# Reshaping a minibinder against Cmr5

The target is the bacterial CRISPR type III-B/RAMP module-associated protein Cmr5.

Target sequence: MVSLEQIRAYNAFQAAQQVGANKDFLAFARNLPSLFQNNGLLATWAFMLAKAKKENYTINIMNTLLEHFRTPQIGLVPNDQKTAEEVFNAVWTQASFQSQQLMNLTAEAIAFSGWIKRAAEALCDTEGGQG

Starting binder: HDDDDYDSFEAMLEEFIDFIDDPDDYKYLEYILQGIAIEFEFSKDDSDRKERLLRQLRQLAQEARQAYRNGKINKREMKRFLRRIGRIRREYAQ

Every structure and every change in binding described here is computed, not measured.

## The first helix and its neighbors

The first trial is E15I/K27E. Binder E15 forms a salt bridge with target K51 while lying near target E55, and K27, on the binder's second helix, pairs with target E85. What these swaps produce is much weaker predicted binding. The variant has no reliable bound position, perhaps because one swap removes a charge pair and the other puts two acids together. The starting binder remains the parent sequence, on which the next swaps are made.

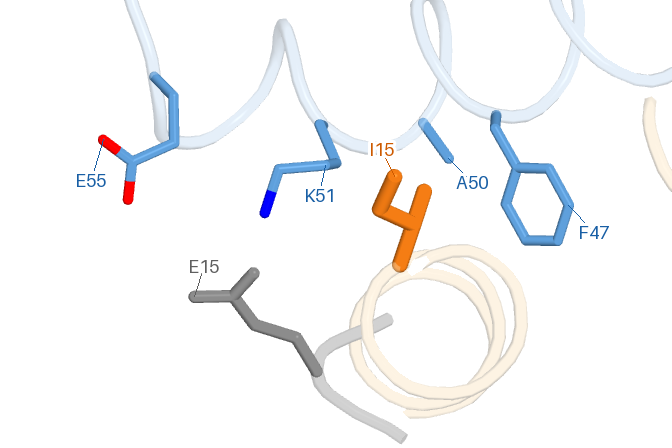
E15I laid onto the earlier design's pose, with the old side chain gray, the new one orange, and target F47, A50, K51 and E55 blue. Each close-up shows one of several predicted models, with close polar atoms joined by dashes; some don't hold up in repeat predictions, and the text doesn't count them.

Next comes F16I/R49K. Binder F16 rests against target A50, while R49, on the third helix, grazes target Q37. Carrying both swaps, the modelled complex appears more stable, and this becomes the parent sequence. I16 reaches target F47 as well as A50, and K49 makes no lasting contact. Binder Y31 gains target A46, while binder F9, L13 and I32 lose target F47. The branched isoleucine may fit better beside that ring, though neither swap is tested alone.

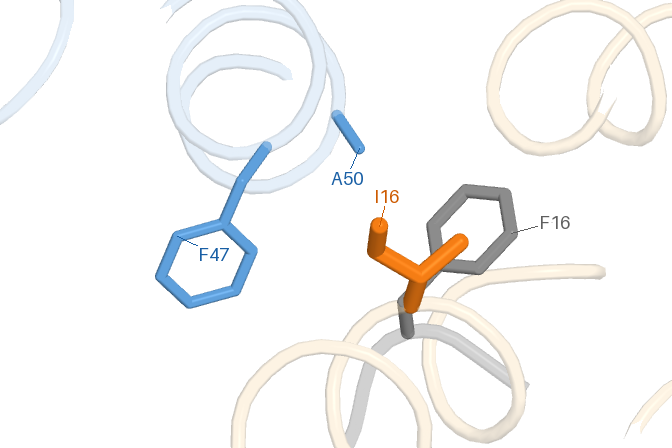
F16I beside target F47 and A50.

In S8Q/F19N/Q62R, binder S8 starts out brushing target L35, F19 lies against target K51 and K54, and third-helix Q62 has no steady partner. The variant is a keeper, predicted to bind far better, and all three swaps carry forward. Q8 hydrogen-bonds to target S34, N38 and N39 and leans on L35. N19 keeps target K54, and R62 stays unengaged. Glutamine's reach into a polar patch is a plausible contributor, as is having a polar residue beside the lysines.

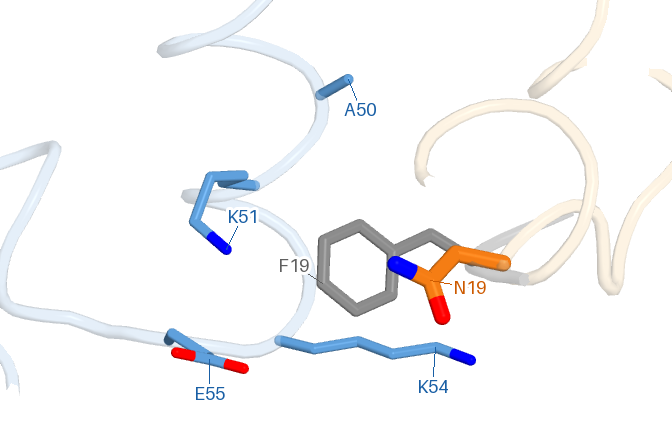
F19N with target A50, K51, K54 and E55.

Q8I/D21F replaces that glutamine and a binder loop aspartate that pairs with target K53 and K54. For this binder, the swaps greatly hinder predicted binding and are dropped. I8 touches target N31 and F21 touches target K54, but the hydrogen bonds and salt bridges are gone. Nonpolar contact seems a poor substitute for them.

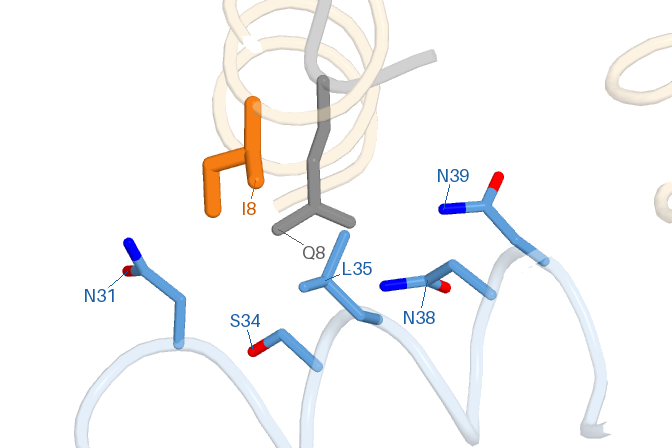
Q8I with target N31, S34, L35, N38 and N39.

## The loop and the second helix

D22E/G35A alters a loop residue paired with target K53 and a second-helix glycine that only just reaches target L42. The computed verdict is an improved binder, which becomes the parent sequence. E22 loses the salt bridge, while A35 nestles against target L42 and A43. The added methyl probably fills a small hydrophobic gap and steadies the helix, although its effect is not isolated.

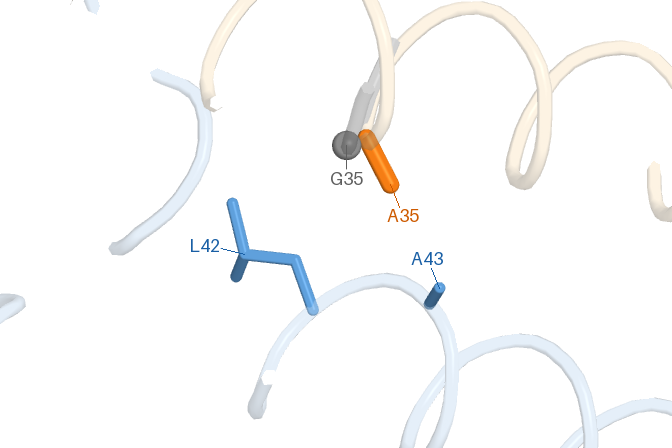
G35A beside target L42 and A43.

In D25E/I38G, binder D25 begins in a salt bridge with target K53, and I38 sits against target L42 and T93. The swaps lower predicted affinity, so the parent sequence stands. E25 preserves the bridge, but G38 merely skims target L42 and L102. Lost packing and glycine's flexibility within a helix are the likely costs.

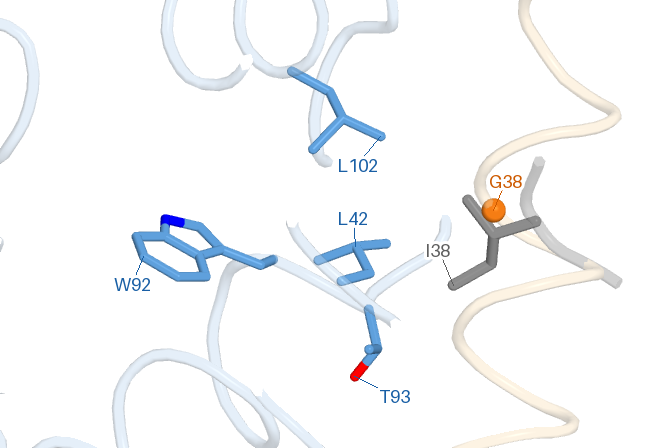
I38G with target L42, W92, T93 and L102.

## Around target N39, F47 and A50

Q8K/E15Q/D21E changes three polar residues. Binder Q8 bonds to target S34, N38 and N39, E15 touches target F47 and pairs with K51, and D21 pairs with target K54. The result is weaker predicted binding, and the variant is set aside. K8 keeps only the bond to target S34, Q15 trades its salt bridge for a hydrogen bond, and E21 retains its pairing. The changes at 8 and 15 are therefore the likelier causes.

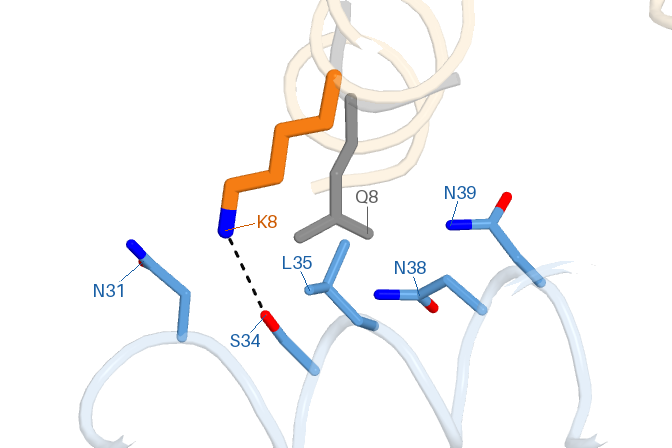
Q8K with target N31, S34, L35, N38 and N39.

F9V/I16V shrinks binder F9, which grazes target N39, and I16, which contacts target F47 and A50. The modelled complex appears far less stable than with the parent sequence, which stays. V9 has no steady partner, V16 loses target F47, and binder Q8 loses its bonds to target N38 and N39. The larger side chains may help hold the first helix in position.

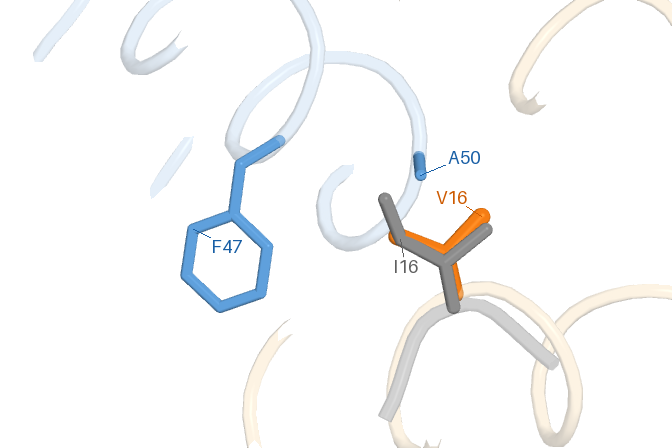
I16V beside target F47 and A50.

Y28F/Y31N changes two second-helix tyrosines. Y28 lies against target L49 and A50, while Y31 covers target L49, F88 and N89 and hydrogen-bonds to E85 and N89. The prediction is no real gain or loss, and the parent sequence is retained. F28 contacts target A50 and K53, and binder N31 keeps only target F88. Binder N19 gains a bond to the backbone of target A50, but the contacts do not clearly explain this tolerance.

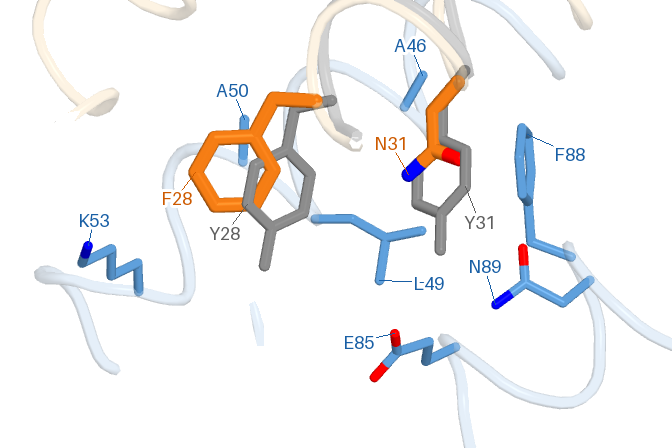
Y28F/Y31N with target L49, A50, K53, E85, F88 and N89.

F9W/M12L replaces F9, lightly touching target N39, and M12, seated among target L35, N39 and F47. The pair severely hinders predicted binding and is discarded. W9 makes only glancing contact, and L12 loses target N39. Tryptophan may be too bulky, or leucine may lack methionine's flexible reach.

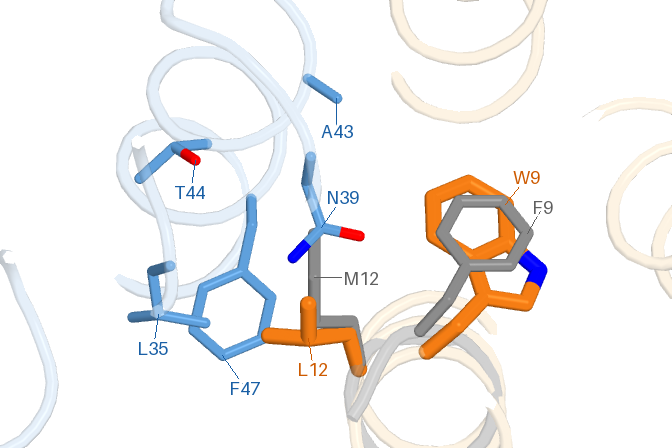
F9W/M12L with target L35, N39, A43, T44 and F47.

## The edges of the interface

Q34S/I38W changes two binder residues that touch target T93, with I38 also meeting target L42. The computed verdict is an impaired binder, and neither swap is kept. S34 loses steady contact, and W38 retains only target L42. Serine may be too short, and the rigid indole poorly shaped for this surface.

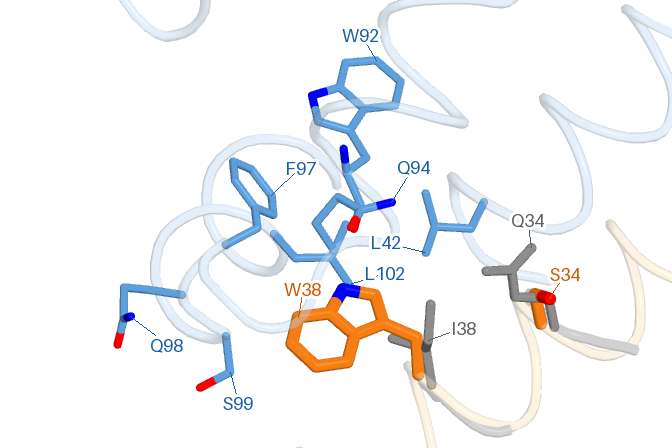
Q34S/I38W with target L42, W92, F97 and L102.

In D5K/N19E, binder D5, in the opening loop, initially brushes target N38, and N19 rests on target K54. These swaps keep predicted affinity about unchanged and are not adopted. K5 settles against target N38, while E19 forms a salt bridge with target K54 and a backbone hydrogen bond to K53. Such contacts may do little more than repay the cost of displacing water.

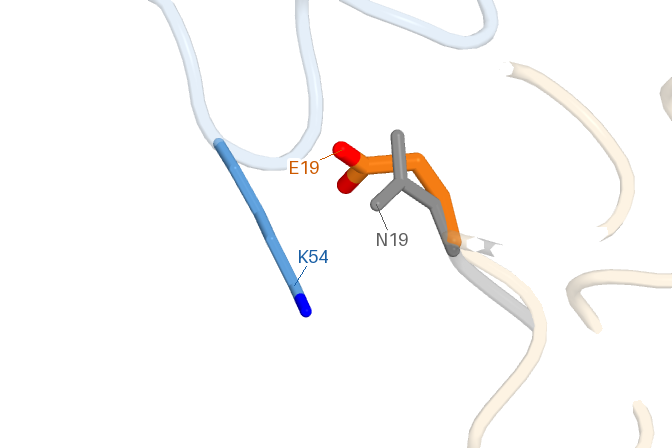
N19E beside target K54.

E15H/Y28V/F42D spans the interface: E15 meets target F47 and K51, Y28 meets target L49 and A50, and F42 meets target Q98, S99 and L102. It produces much weaker predicted binding and is dropped. No dependable bound arrangement emerges. Removing an acid and two aromatic contacts is plausibly too much, but the blame cannot be apportioned.

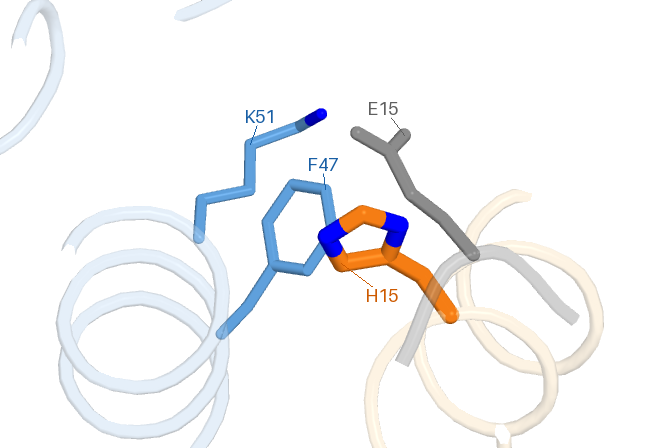
E15H beside target F47 and K51.

D5N/D21V removes two binder loop charges, one grazing target N38 and the other paired with target K54. The modelled complex appears about as stable as before, and the parent sequence stays. Neither new residue holds a target contact, suggesting that the salt bridge at 21 is dispensable. That also points toward Q8I as the costlier half of Q8I/D21F.

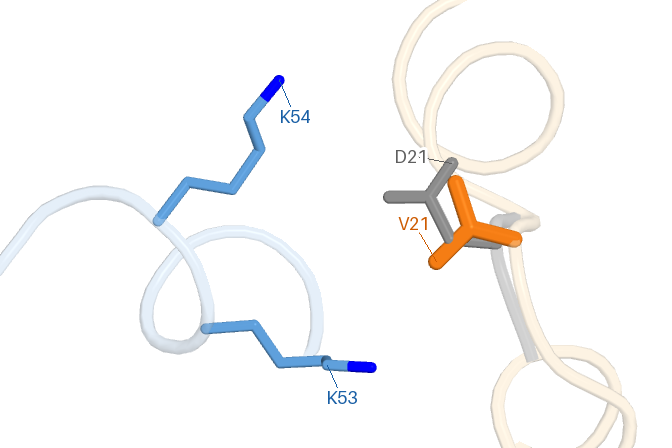
D21V beside target K53 and K54.

Q8Y/E22Q replaces the glutamine bonded to target S34, N38 and N39, and a glutamate that skims target K53. This variant is one to drop, predicted to bind worse. Y8 keeps target L35 but none of the hydrogen bonds, and Q22 has no steady partner. Glutamine's amide, both donor and acceptor, again seems the better match at 8.

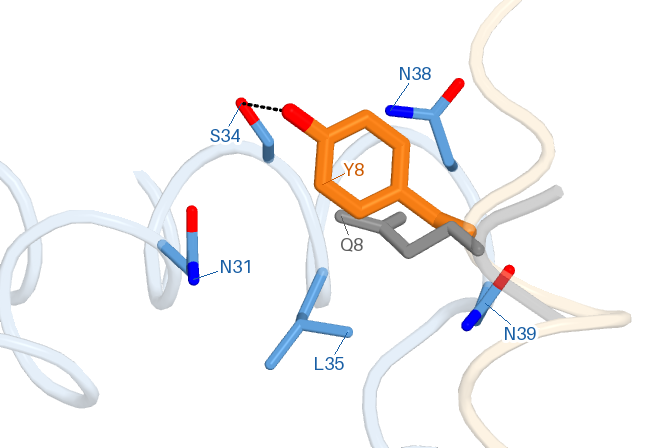
Q8Y with target N31, S34, L35, N38 and N39.

## The second helix along target E85 to L102

Y31H/E39A changes the tyrosine contacting target L49, E85, F88 and N89, and a glutamate lightly touching target G40, L41 and L102. Together they greatly hinder predicted binding and are rejected. The variant cannot be placed confidently on the target, so contacts offer no explanation. Because Y31N was tolerated earlier, losing the tyrosine need not be the cause.

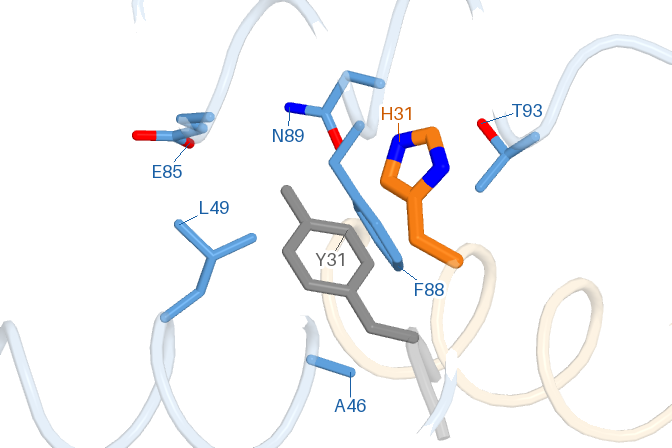
Y31H with target L49, E85, F88 and N89.

D5K/Y31N/Q34I alters the same tyrosine, along with D5 near target N38 and Q34 against target T93. The computed verdict is a badly impaired binder with no trustworthy pose, and the parent sequence stands. D5K and Y31N each appeared in neutral trials, so suspicion falls on Q34I or on the combination.

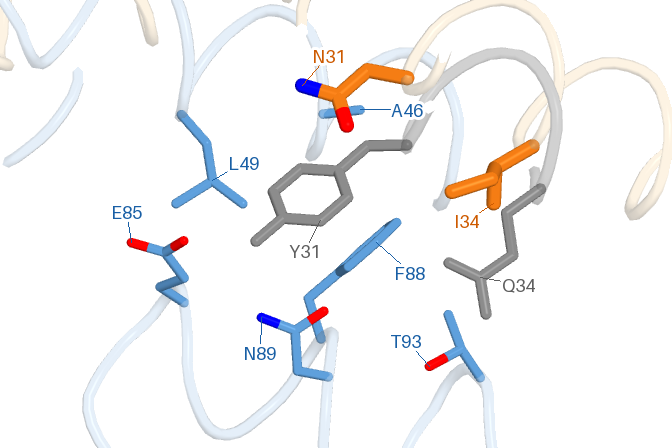
Y31N/Q34I laid onto the earlier design's pose, with target E85, F88, N89 and T93.

D5K/Y28F/I38K changes D5 near target N38, Y28 against target L49 and A50, and I38 against target L42 and T93. It leaves predicted affinity about the same and is not carried forward. K5 has no steady contact, and F28 keeps the tyrosine's partners. K38 contacts target L42, T93 and F97 and bonds to the backbone of Q94 and F97, while binder Q34 loses target T93. Lysine's long hydrocarbon stem can apparently stand in for isoleucine.

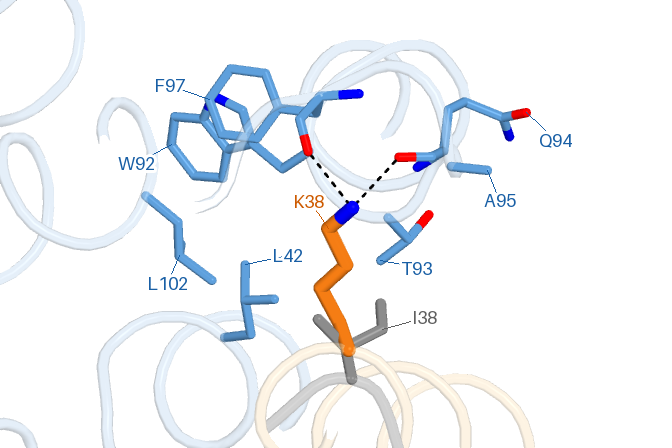
I38K with target L42, T93, Q94 and F97.

## The whole interface

The best design carries S8Q/F16I/F19N/D22E/G35A/R49K/Q62R. It is predicted to bind far better than the start, with a confidently modelled interface.

Final sequence: HDDDDYDQFEAMLEEIIDNIDEPDDYKYLEYILQAIAIEFEFSKDDSDKKERLLRQLRQLAREARQAYRNGKINKREMKRFLRRIGRIRREYAQ

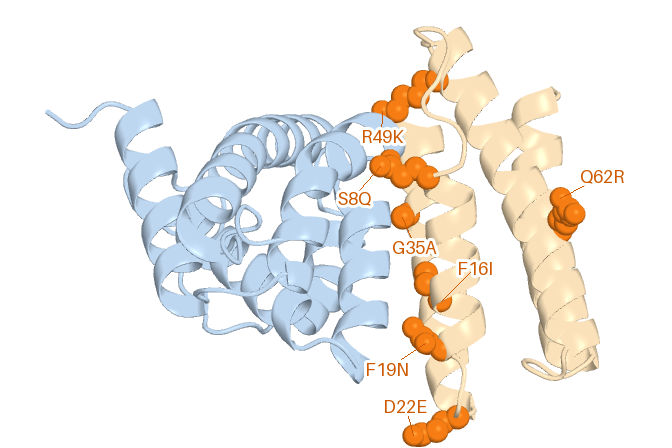
The final complex, with the target pale blue, the binder pale orange and side chains that differ from the start as orange spheres.

The predictions favor a closely fitted hydrophobic center with polar contacts around it, though each positional preference is inferred from combined swaps. On the binder's first helix, they favor glutamine at 8 for target S34, N38 and N39, methionine at 12 and isoleucine at 16 around target F47, an acid at 15 for target K51, and a polar residue at 19.

On the second helix, they favor an aromatic ring at 28, alanine at 35 against target L42 and A43, and an aliphatic stretch at 38, from isoleucine or lysine. Binder D25 and K27 complement target K53 and E85, while binder Y31, Q34 and F42 extend the contact surface. Binder positions 5 and 21 appear more forgiving.

The predictions argue against replacing binder Q8, shrinking positions 9 and 16 together, pairing tryptophan at 9 with leucine at 12, disrupting the charge pairs at 15 and 27, or putting glycine or tryptophan at 38. Changing binder Y31 alongside Q34 or E39 also looks risky.